Mutating a minibinder against transcription elongation factor GreA

The target is transcription elongation factor GreA from Katanobacteria.

Target sequence: MFYFLEEDLKDLESRITKLRSELEITAKSIGQNGGGEGAWHDNFAFEEAHRQYALNAKRVSNLQEIREHAQLFDPDTDIGIVQLGKSVTIVEEGSGETQTFQIGSYMIVSNSRDAVSYAAPLAQLISGATIGEVREGVIGGSLKRYKVVKIE

Starting binder: QTWREAILAYLREAIQAPDYDREMLASQIRFAAIVLPPGPGSPSAAAPNGKLSEEELEELLEEAEEMQEEMQEEREEQEEEQ

Here is the predicted structure of the unmutated complex.
């Protein structure tokens, strides 16, 4: 089961539509070049085009499966914990550096905001935390300690 | 070099399936760079507020696409072995 905020689900649907259109265009290009009087001039170019088509076809299939098992999530604004839909501010202990971001849907397909999937390692580390809690774990190959200082 | 490795290690754990397209990968790379700022020894010093240059983003995108293809191949091999 994959949880989505409404905006992110709409973005996923738009991405699938775009990818399917691009996949169809690629399939036509391969067929026209391979089915006409001319042969592919370069065996590497033919193999690469076929590889990219297969990879993108798999991507479309995987995204469609995610969409089929997607559920809308309505965040509980009355609960003051880190969860999907909340904006969180953390401080890395030691460095004192702060970061603010949203806990986002299963997949984040837009670059219009600072968001992290609820399933990503950072979000999992701080999931369920309340303001003032410190969470420690390995992020990006390094041990990190984060204190949750704001939840909106 | 180490900074780029940290970014890629984060992405490997953050990507839920090896099916992100280039735009989705770019979004995750930008976030990772904000959370994992470059250290003093990084040759690709990012902007002061953790934003990537276009050149850095393109380089990381190429590496992330290769990583994702490797993850897909590893997943398929594991499925065939079962």
């Amino acid at each position: 089961m994959f949880y989505f905020l409404e905006e992110d689900l709409k973005d996923l649907e738009s991405r699938i539509t775009k990818l399917r259109s691009e996949l169809e265009i690629t399939a036509k290009s391969i067929g026209q070049n391979g089915g006409g009087e001319g042969a592919w001039h370069d065996n590497f170019a033919f193999e690469e085009a076929h590889r990219q088509y297969a990879l993108n076809a798999k991507r479309v299939s995987n995204l469609q499966e995610i969409r089929e098992h997607a559920q809308l999530f309505d965040p509980d604004t009355d609960i003051g914990i880190v969860q999907l839909g909340k904006s969180v501010t953390i401080v890395e202990e030691g460095s004192g550096e702060t970061q603010t971001f949203q806990i986002g849907s299963y997949m984040i397909v837009s670059n219009s905001r600072d968001a992290v999937s609820y399933a990503a390692p950072l979000a999992q580390l701080i999931s369920g935390a309340t303001i003032g809690e410190v969470r420690e774990g390995v992020i990006g190959g390094s041990l990190k300690r984060y204190k949750v200082v704001k939840i909106e | 070099q180490t900074w780029r490795e940290a970014i890629l290690a984060y992405l490997r754990e953050a990507i839920q399936a090896p099916d992100y397209d280039r735009e989705m990968l770019a979004s995750q790379i930008r976030f990772a760079a904000i959370v994992l700022p470059p250290g003093p020894g990084s040759p690709s010093a990012a902007a002061p507020n953790g934003k990537l240059s276009e050149e850095e983003l393109e380089e990381l995108l190429e590496e992330a696409e290769e990583m994702q293809e490797e993850m897909q191949e590893e997943r398929e091999e594991q499925e065939e072995e079962q």

Every structure and outcome here is computed, and none comes from measurement.

The first variant, E13R+Q72N, reverses a charge in binder helix 1 and shortens an amide in helix 3. The starting design, our template, has no reliably modelled position on GreA, so its contacts are unknown. By the model's reckoning, the variant binds more weakly. It too lacks a defined position, leaving the loss unexplained.

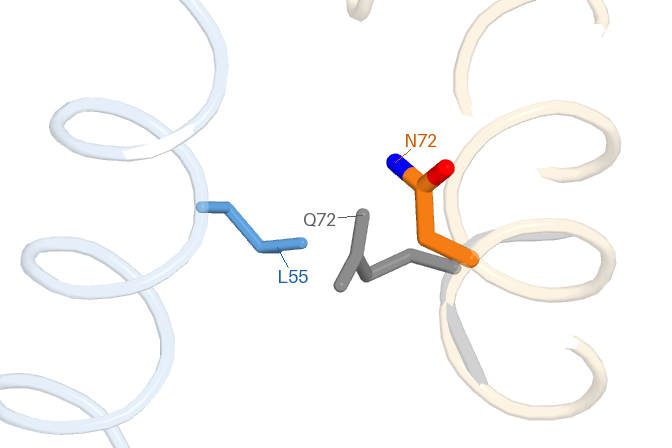
Q72N near target L55, with the old binder overlaid on the new pose, the old side chain gray, the new orange and target residues blue. Only one of the repeated predictions is pictured each time, with dashes for its possible hydrogen bonds; the discussion ignores those that don't recur across predictions.

E23Q+L36R removes an acid from helix 2 and replaces a leucine there with a positive charge. The predicted binding verdict: worsened. No dependable interface emerges, and the template stays.

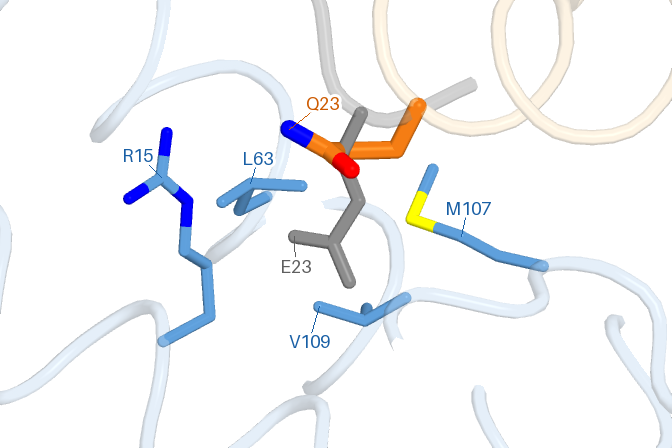
E23Q near target R15, L63, M107 and V109, with the old binder overlaid on the new pose.

D21Q+E69R neutralizes a loop acid and reverses a charge in helix 3. For the modelled complex, this is an affinity-reducing change. The acids may be useful, but the docking is too uncertain to show how.

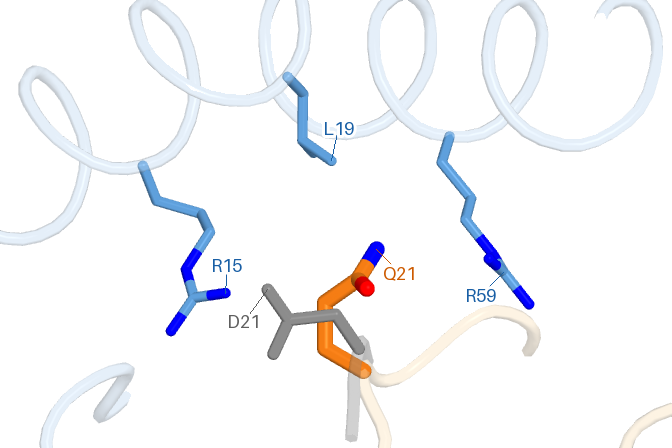
D21Q near target R15, L19 and R59.

Q16V+D19W+Y20E+V35M rewrites the loop after helix 1 and lengthens a nonpolar side chain in helix 2. The model rates it a weaker binder than the template, with no trustworthy contacts to single out a cause.

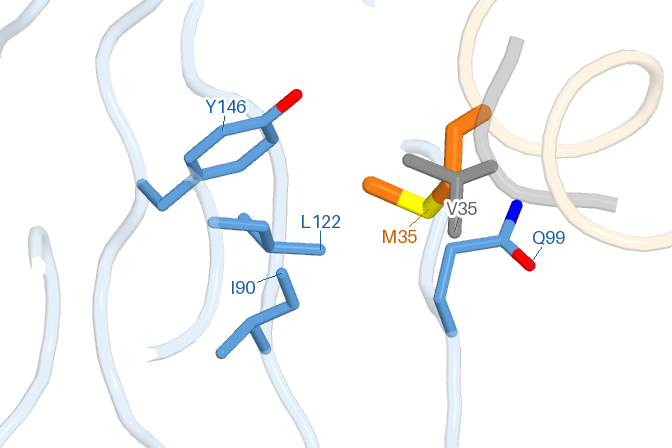
V35M near target I90, Q99, L122 and Y146.

Y10F+Q16E+Y20D+I34L removes a hydroxyl from helix 1, adds acids to the loop and moves a side-chain branch in helix 2. Predicted binding worsens, and the binder's placement remains unresolved.

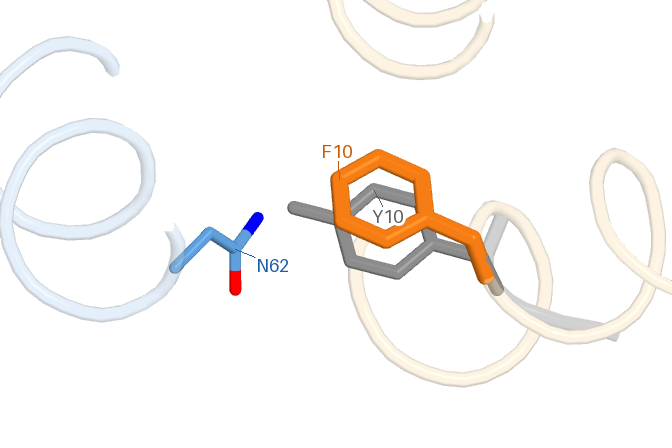
Y10F near target N62, with the old binder overlaid on the new pose.

D21M+E23R+S27P+F31Y replaces a loop acid and gives helix 2 an arginine, a proline and a tyrosine. The change is computed to reduce affinity. Proline may disturb the helix, although no firm structure supports this.

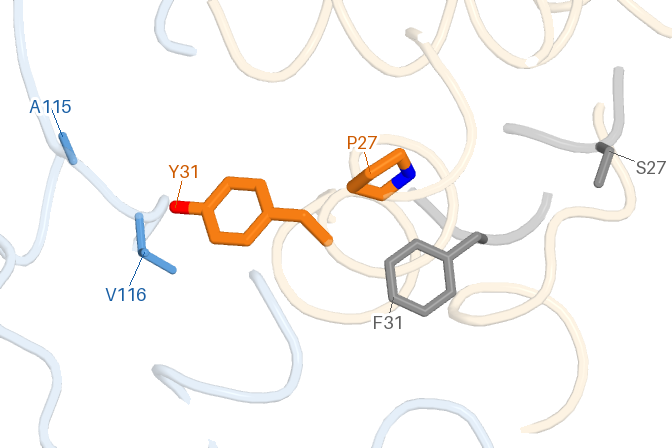
F31Y and S27P near target A115 and V116, with the old binder overlaid on the new pose.

A6L+M24L+F31L+L36A redistributes nonpolar bulk across helices 1 and 2. By the model's estimate, it binds less well than the template. Its contacts are too uncertain to supply a reason.

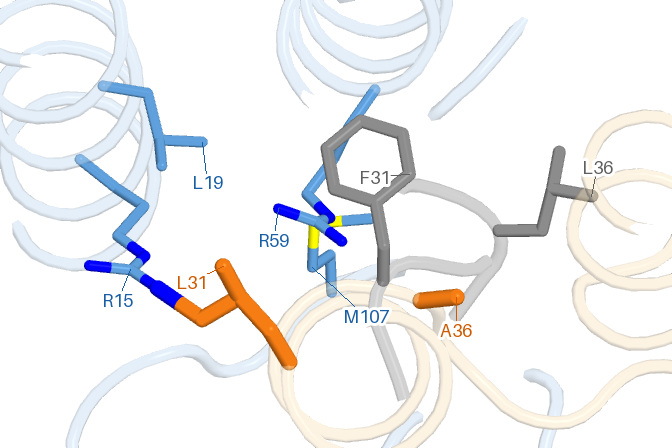
F31L and L36A near target R15, L19, R59 and M107, with the old binder overlaid on the new pose.

Y10S+E13D+Y20N+E23Q trades aromatic rings in helix 1 and the loop for small polar groups, shortens one helical acid and neutralizes another. The computed verdict on binding: worsened, again without a settled orientation.

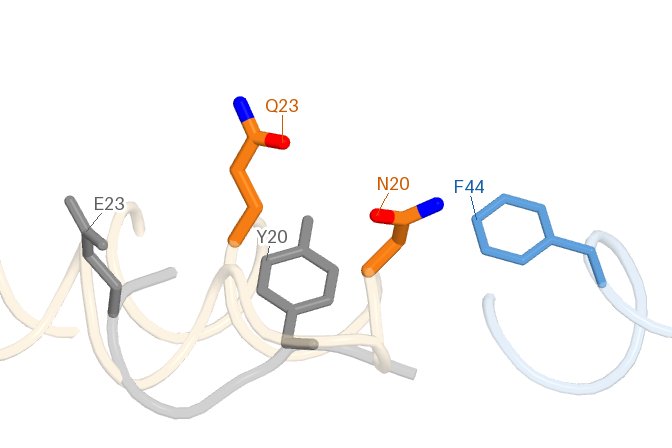
E23Q and Y20N near target F44, with the old binder overlaid on the new pose.

E13R+A14R+V35L+L36Y places arginines around the end of helix 1 and enlarges neighbouring residues in helix 2. This is predicted to be an affinity-reducing change, and no credible interface explains it.

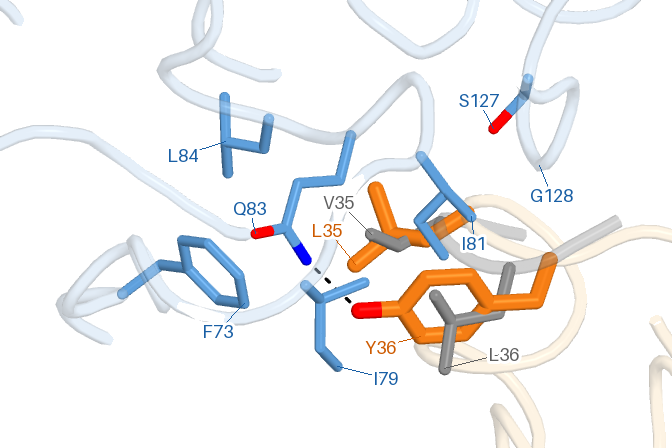
V35L and L36Y near target F73, I79, I81 and L84, with the old binder overlaid on the new pose.

M24V+R30Y shortens a methionine and replaces a positive charge with an aromatic ring, both in helix 2. The model judges it the weaker binder and cannot place it securely. The starting design remains the template.

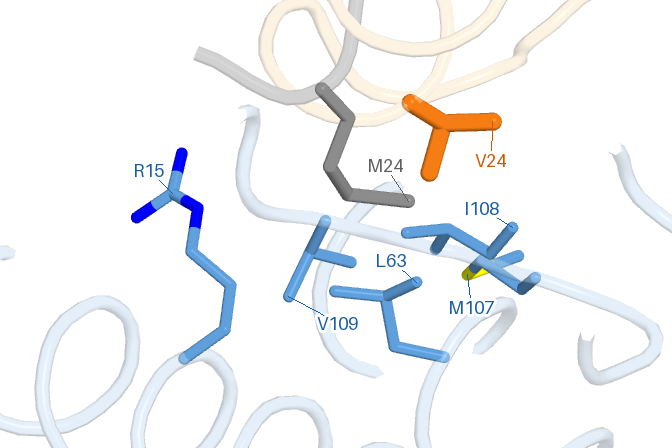
M24V near target R15, L63, M107, I108 and V109.

E13Q+S27I neutralizes an acid in helix 1 and adds nonpolar bulk to helix 2, at positions with no known partners. The predicted binding verdict: improved. The binder now docks in a defined way, with its Q13 against target P121 and its I27 against target V109, S110 and N111. A neutral amide may be easier to bury beside proline than an acid, and isoleucine offers more packing surface than serine, but their contributions cannot be separated. This variant becomes the template.

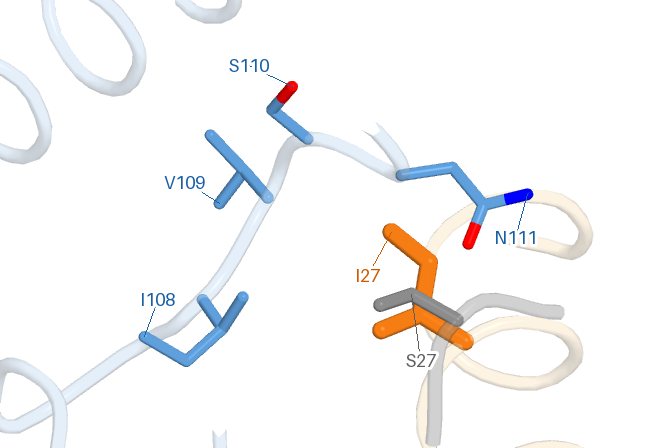
S27I near target I108, V109, S110 and N111.

Q16K+E23V alters a loop glutamine that rests against target Y106 and A119, and a helix 2 glutamate that forms salt bridges with target R15 and K18. In the modelled complex, this change greatly reduces affinity. The defined docking disappears, perhaps because valine cannot pair with those positive charges, though the new lysine could also interfere. Neither mutation is kept.

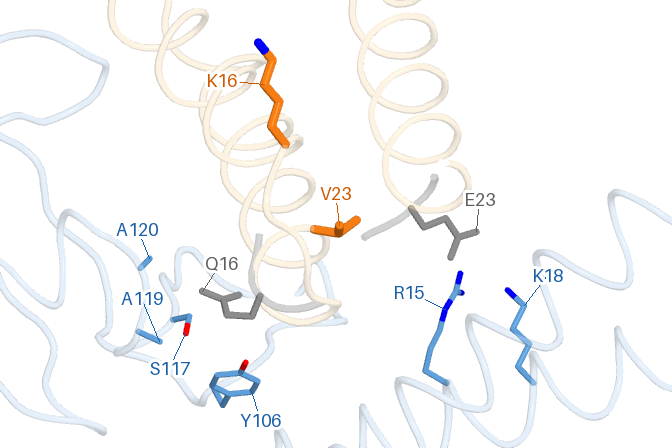
E23V and Q16K near target R15, K18, Y106 and A119, with the variant overlaid on the earlier pose.

I15Y+A17V+I27N+P37K changes three loop residues and the helix 2 isoleucine lying against target residues 109 to 111. Binder I15 has no consistent partner, A17 grazes target M107, and P37 grazes target E97 and Q99. By the model's reckoning, the variant is a far stronger binder, and it becomes the template.

Binder K37 now forms a salt bridge with target E97. Binder Y15 and V17 make no persistent target contact, and N27 only brushes target V109 and N111. Elsewhere, binder Q13 gains hydrogen bonds to the target backbone at V138 and G140, as binder Q16 does at target Y106. Binder D19 loses its packing against target R59, while binder E23 loses its packing against target R15 and its bridge to target K18. The new polar bonds probably outweigh these losses, but no single mutation can take the credit.

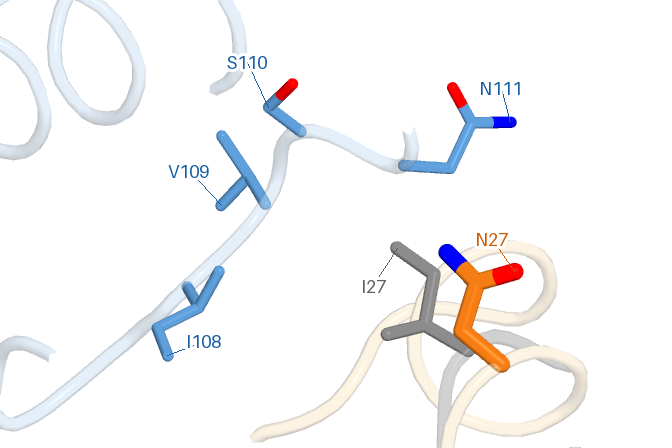
I27N near target I108, V109, S110 and N111.

D21Q+N27R+E69V+Q72Y changes the lightly engaged N27 and three other polar binder residues. Loop residue D21 pairs with target R15 and touches L19. In helix 3, E69 pairs with target R51 and touches L55, while Q72 lies against target K58 and hydrogen-bonds to target N62. The computed binding verdict: much worsened.

Binder Q21 merely touches target R15, V69 has no stable partner, and Y72 lies against target L55, K58 and R59 without the hydrogen bond. Binder R27 bonds to the backbone of target N111 and pairs with target D114. The binder shifts, gaining packing through its A14 and V17 but losing its Q13 hydrogen bonds and its A9 contact with target G140. The added contacts apparently cannot replace the lost polar ones, and the template stays.

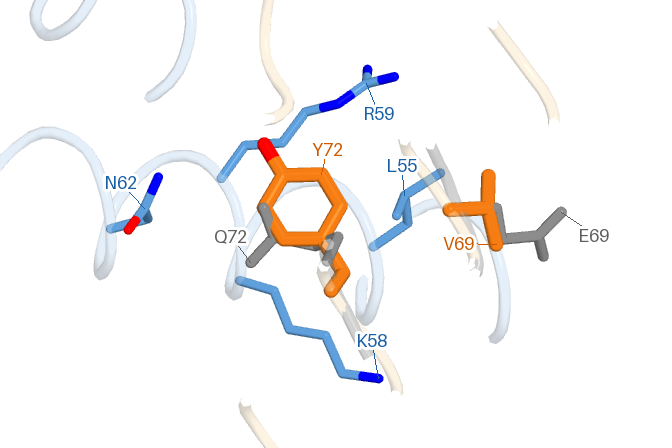
Q72Y and E69V near target L55, K58, R59 and N62, with the old binder overlaid on the new pose.

D19F+E65V replaces a loop aspartate that hydrogen-bonds to target N62 and touches I66, and a helix 3 glutamate that skims target R59. The change is predicted to lower affinity and is dropped. Binder F19 meets target N62, I66 and M107, V65 skims target L55 and R59, and binder E69 loses its packing against target L55. The ring probably fails to repay the lost hydrogen bond, though removing an acid near target R59 may also matter.

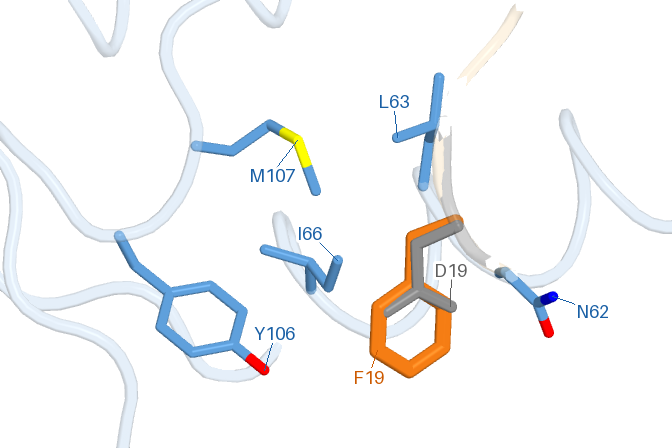
D19F near target N62, L63, I66, Y106 and M107.

D19H+E23D+V35T+L36I alters the same aspartate and three helix 2 residues. Binder E23 pairs with target R15, V35 sits against target Q99 and L122, and L36 lightly contacts target I139, G140 and K144. The model rates the variant a far weaker binder than the template.

Binder H19 only brushes target N62 and I66, and I36 just reaches target G140. Binder D23 keeps the salt bridge and adds contact with target V109, while T35 hydrogen-bonds to target Q99 but leaves L122. The binder shifts, and its Q16 loses its hold on target Y106 and S117. Weaker anchoring at binder positions 16, 19 and 35 plausibly explains the decline, and the mutations are discarded.

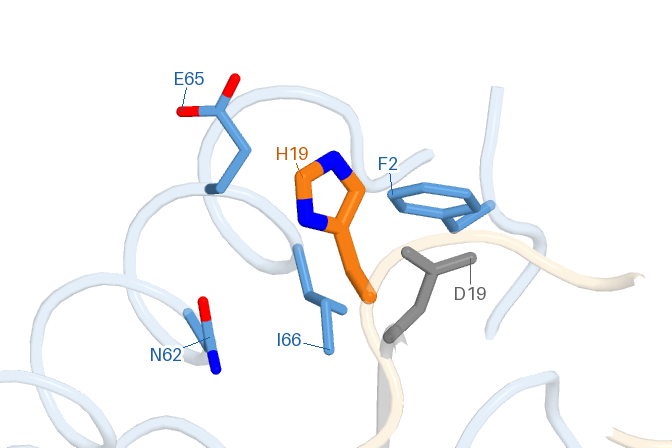
D19H near target F2, N62, E65 and I66, with the old binder overlaid on the new pose.

Q13E+M24F changes the helix 1 glutamine that touches target P121 and bonds to the target backbone, and the helix 2 methionine nestled against target L63, M107 and V109. Predicted binding worsens sharply.

Binder E13 still touches target P121 but loses the hydrogen bonds, and F24 moves to target I108. The shifted binder again loses its Q16 bonds, despite new contacts from its A14, L36 and E79 to target A120, G140 and K58, respectively. Charged glutamate cannot donate hydrogen bonds as glutamine does, and a rigid ring may not fit where flexible methionine did, so either mutation could be responsible. Neither is kept.

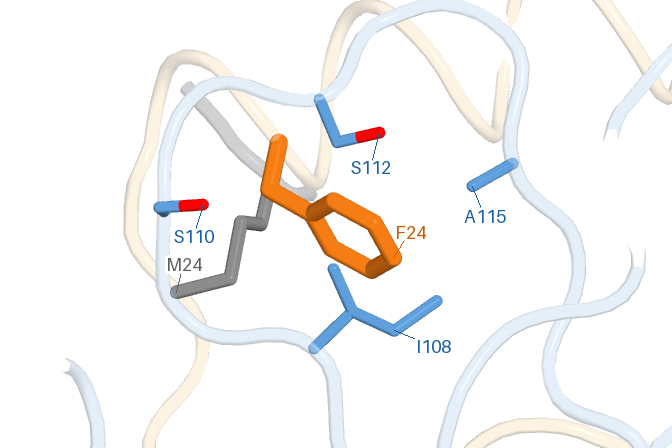
M24F near target I108, S110, S112 and A115, with the old binder overlaid on the new pose.

The best design overall carries E13Q+I15Y+A17V+S27N+P37K. Its interface is confidently modelled, and it is predicted to bind far better than the starting design.

Final binder: QTWREAILAYLRQAYQVPDYDREMLANQIRFAAIVLKPGPGSPSAAAPNGKLSEEELEELLEEAEEMQEEMQEEREEQEEEQ

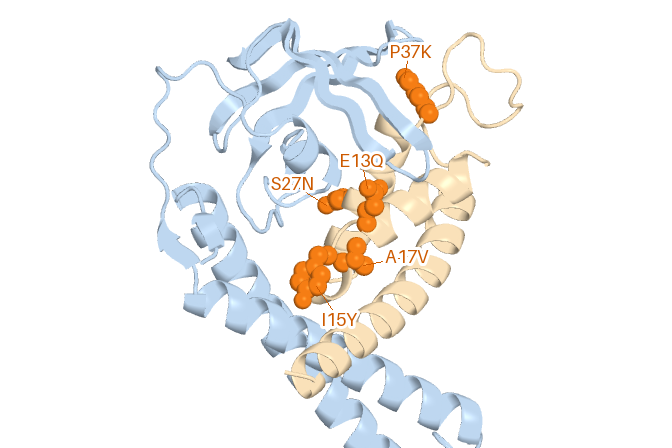
The final complex, with the target pale blue, the binder pale orange and side chains that differ from the start as orange spheres.

Against this target, the predictions favor glutamines at binder positions 13 and 16, bonding to the target backbone at V138, G140 and Y106, and to target S117. They favor complementary charges: binder D21 and E23 facing target R15, E69 facing target R51, E76 facing target K58, and K37 facing target E97. Binder D19 and Q72 supply hydrogen bonds to target N62, as binder Q68 does to target R59.

Nonpolar packing comes from binder Y10 against target P121 and I139, Y20 and M24 around target M107, F31 against target F101, V116 and L122, and V35 against target L122. Binder position 27 need not be hydrophobic. Since mutations always come in groups, and some contact positions are never varied, these individual roles remain inferences. The predictions argue against removing acids that face the target's basic residues, putting charges at positions 13 or 16, placing rings at 19 or 24, and trading established hydrogen bonds for extra bulk.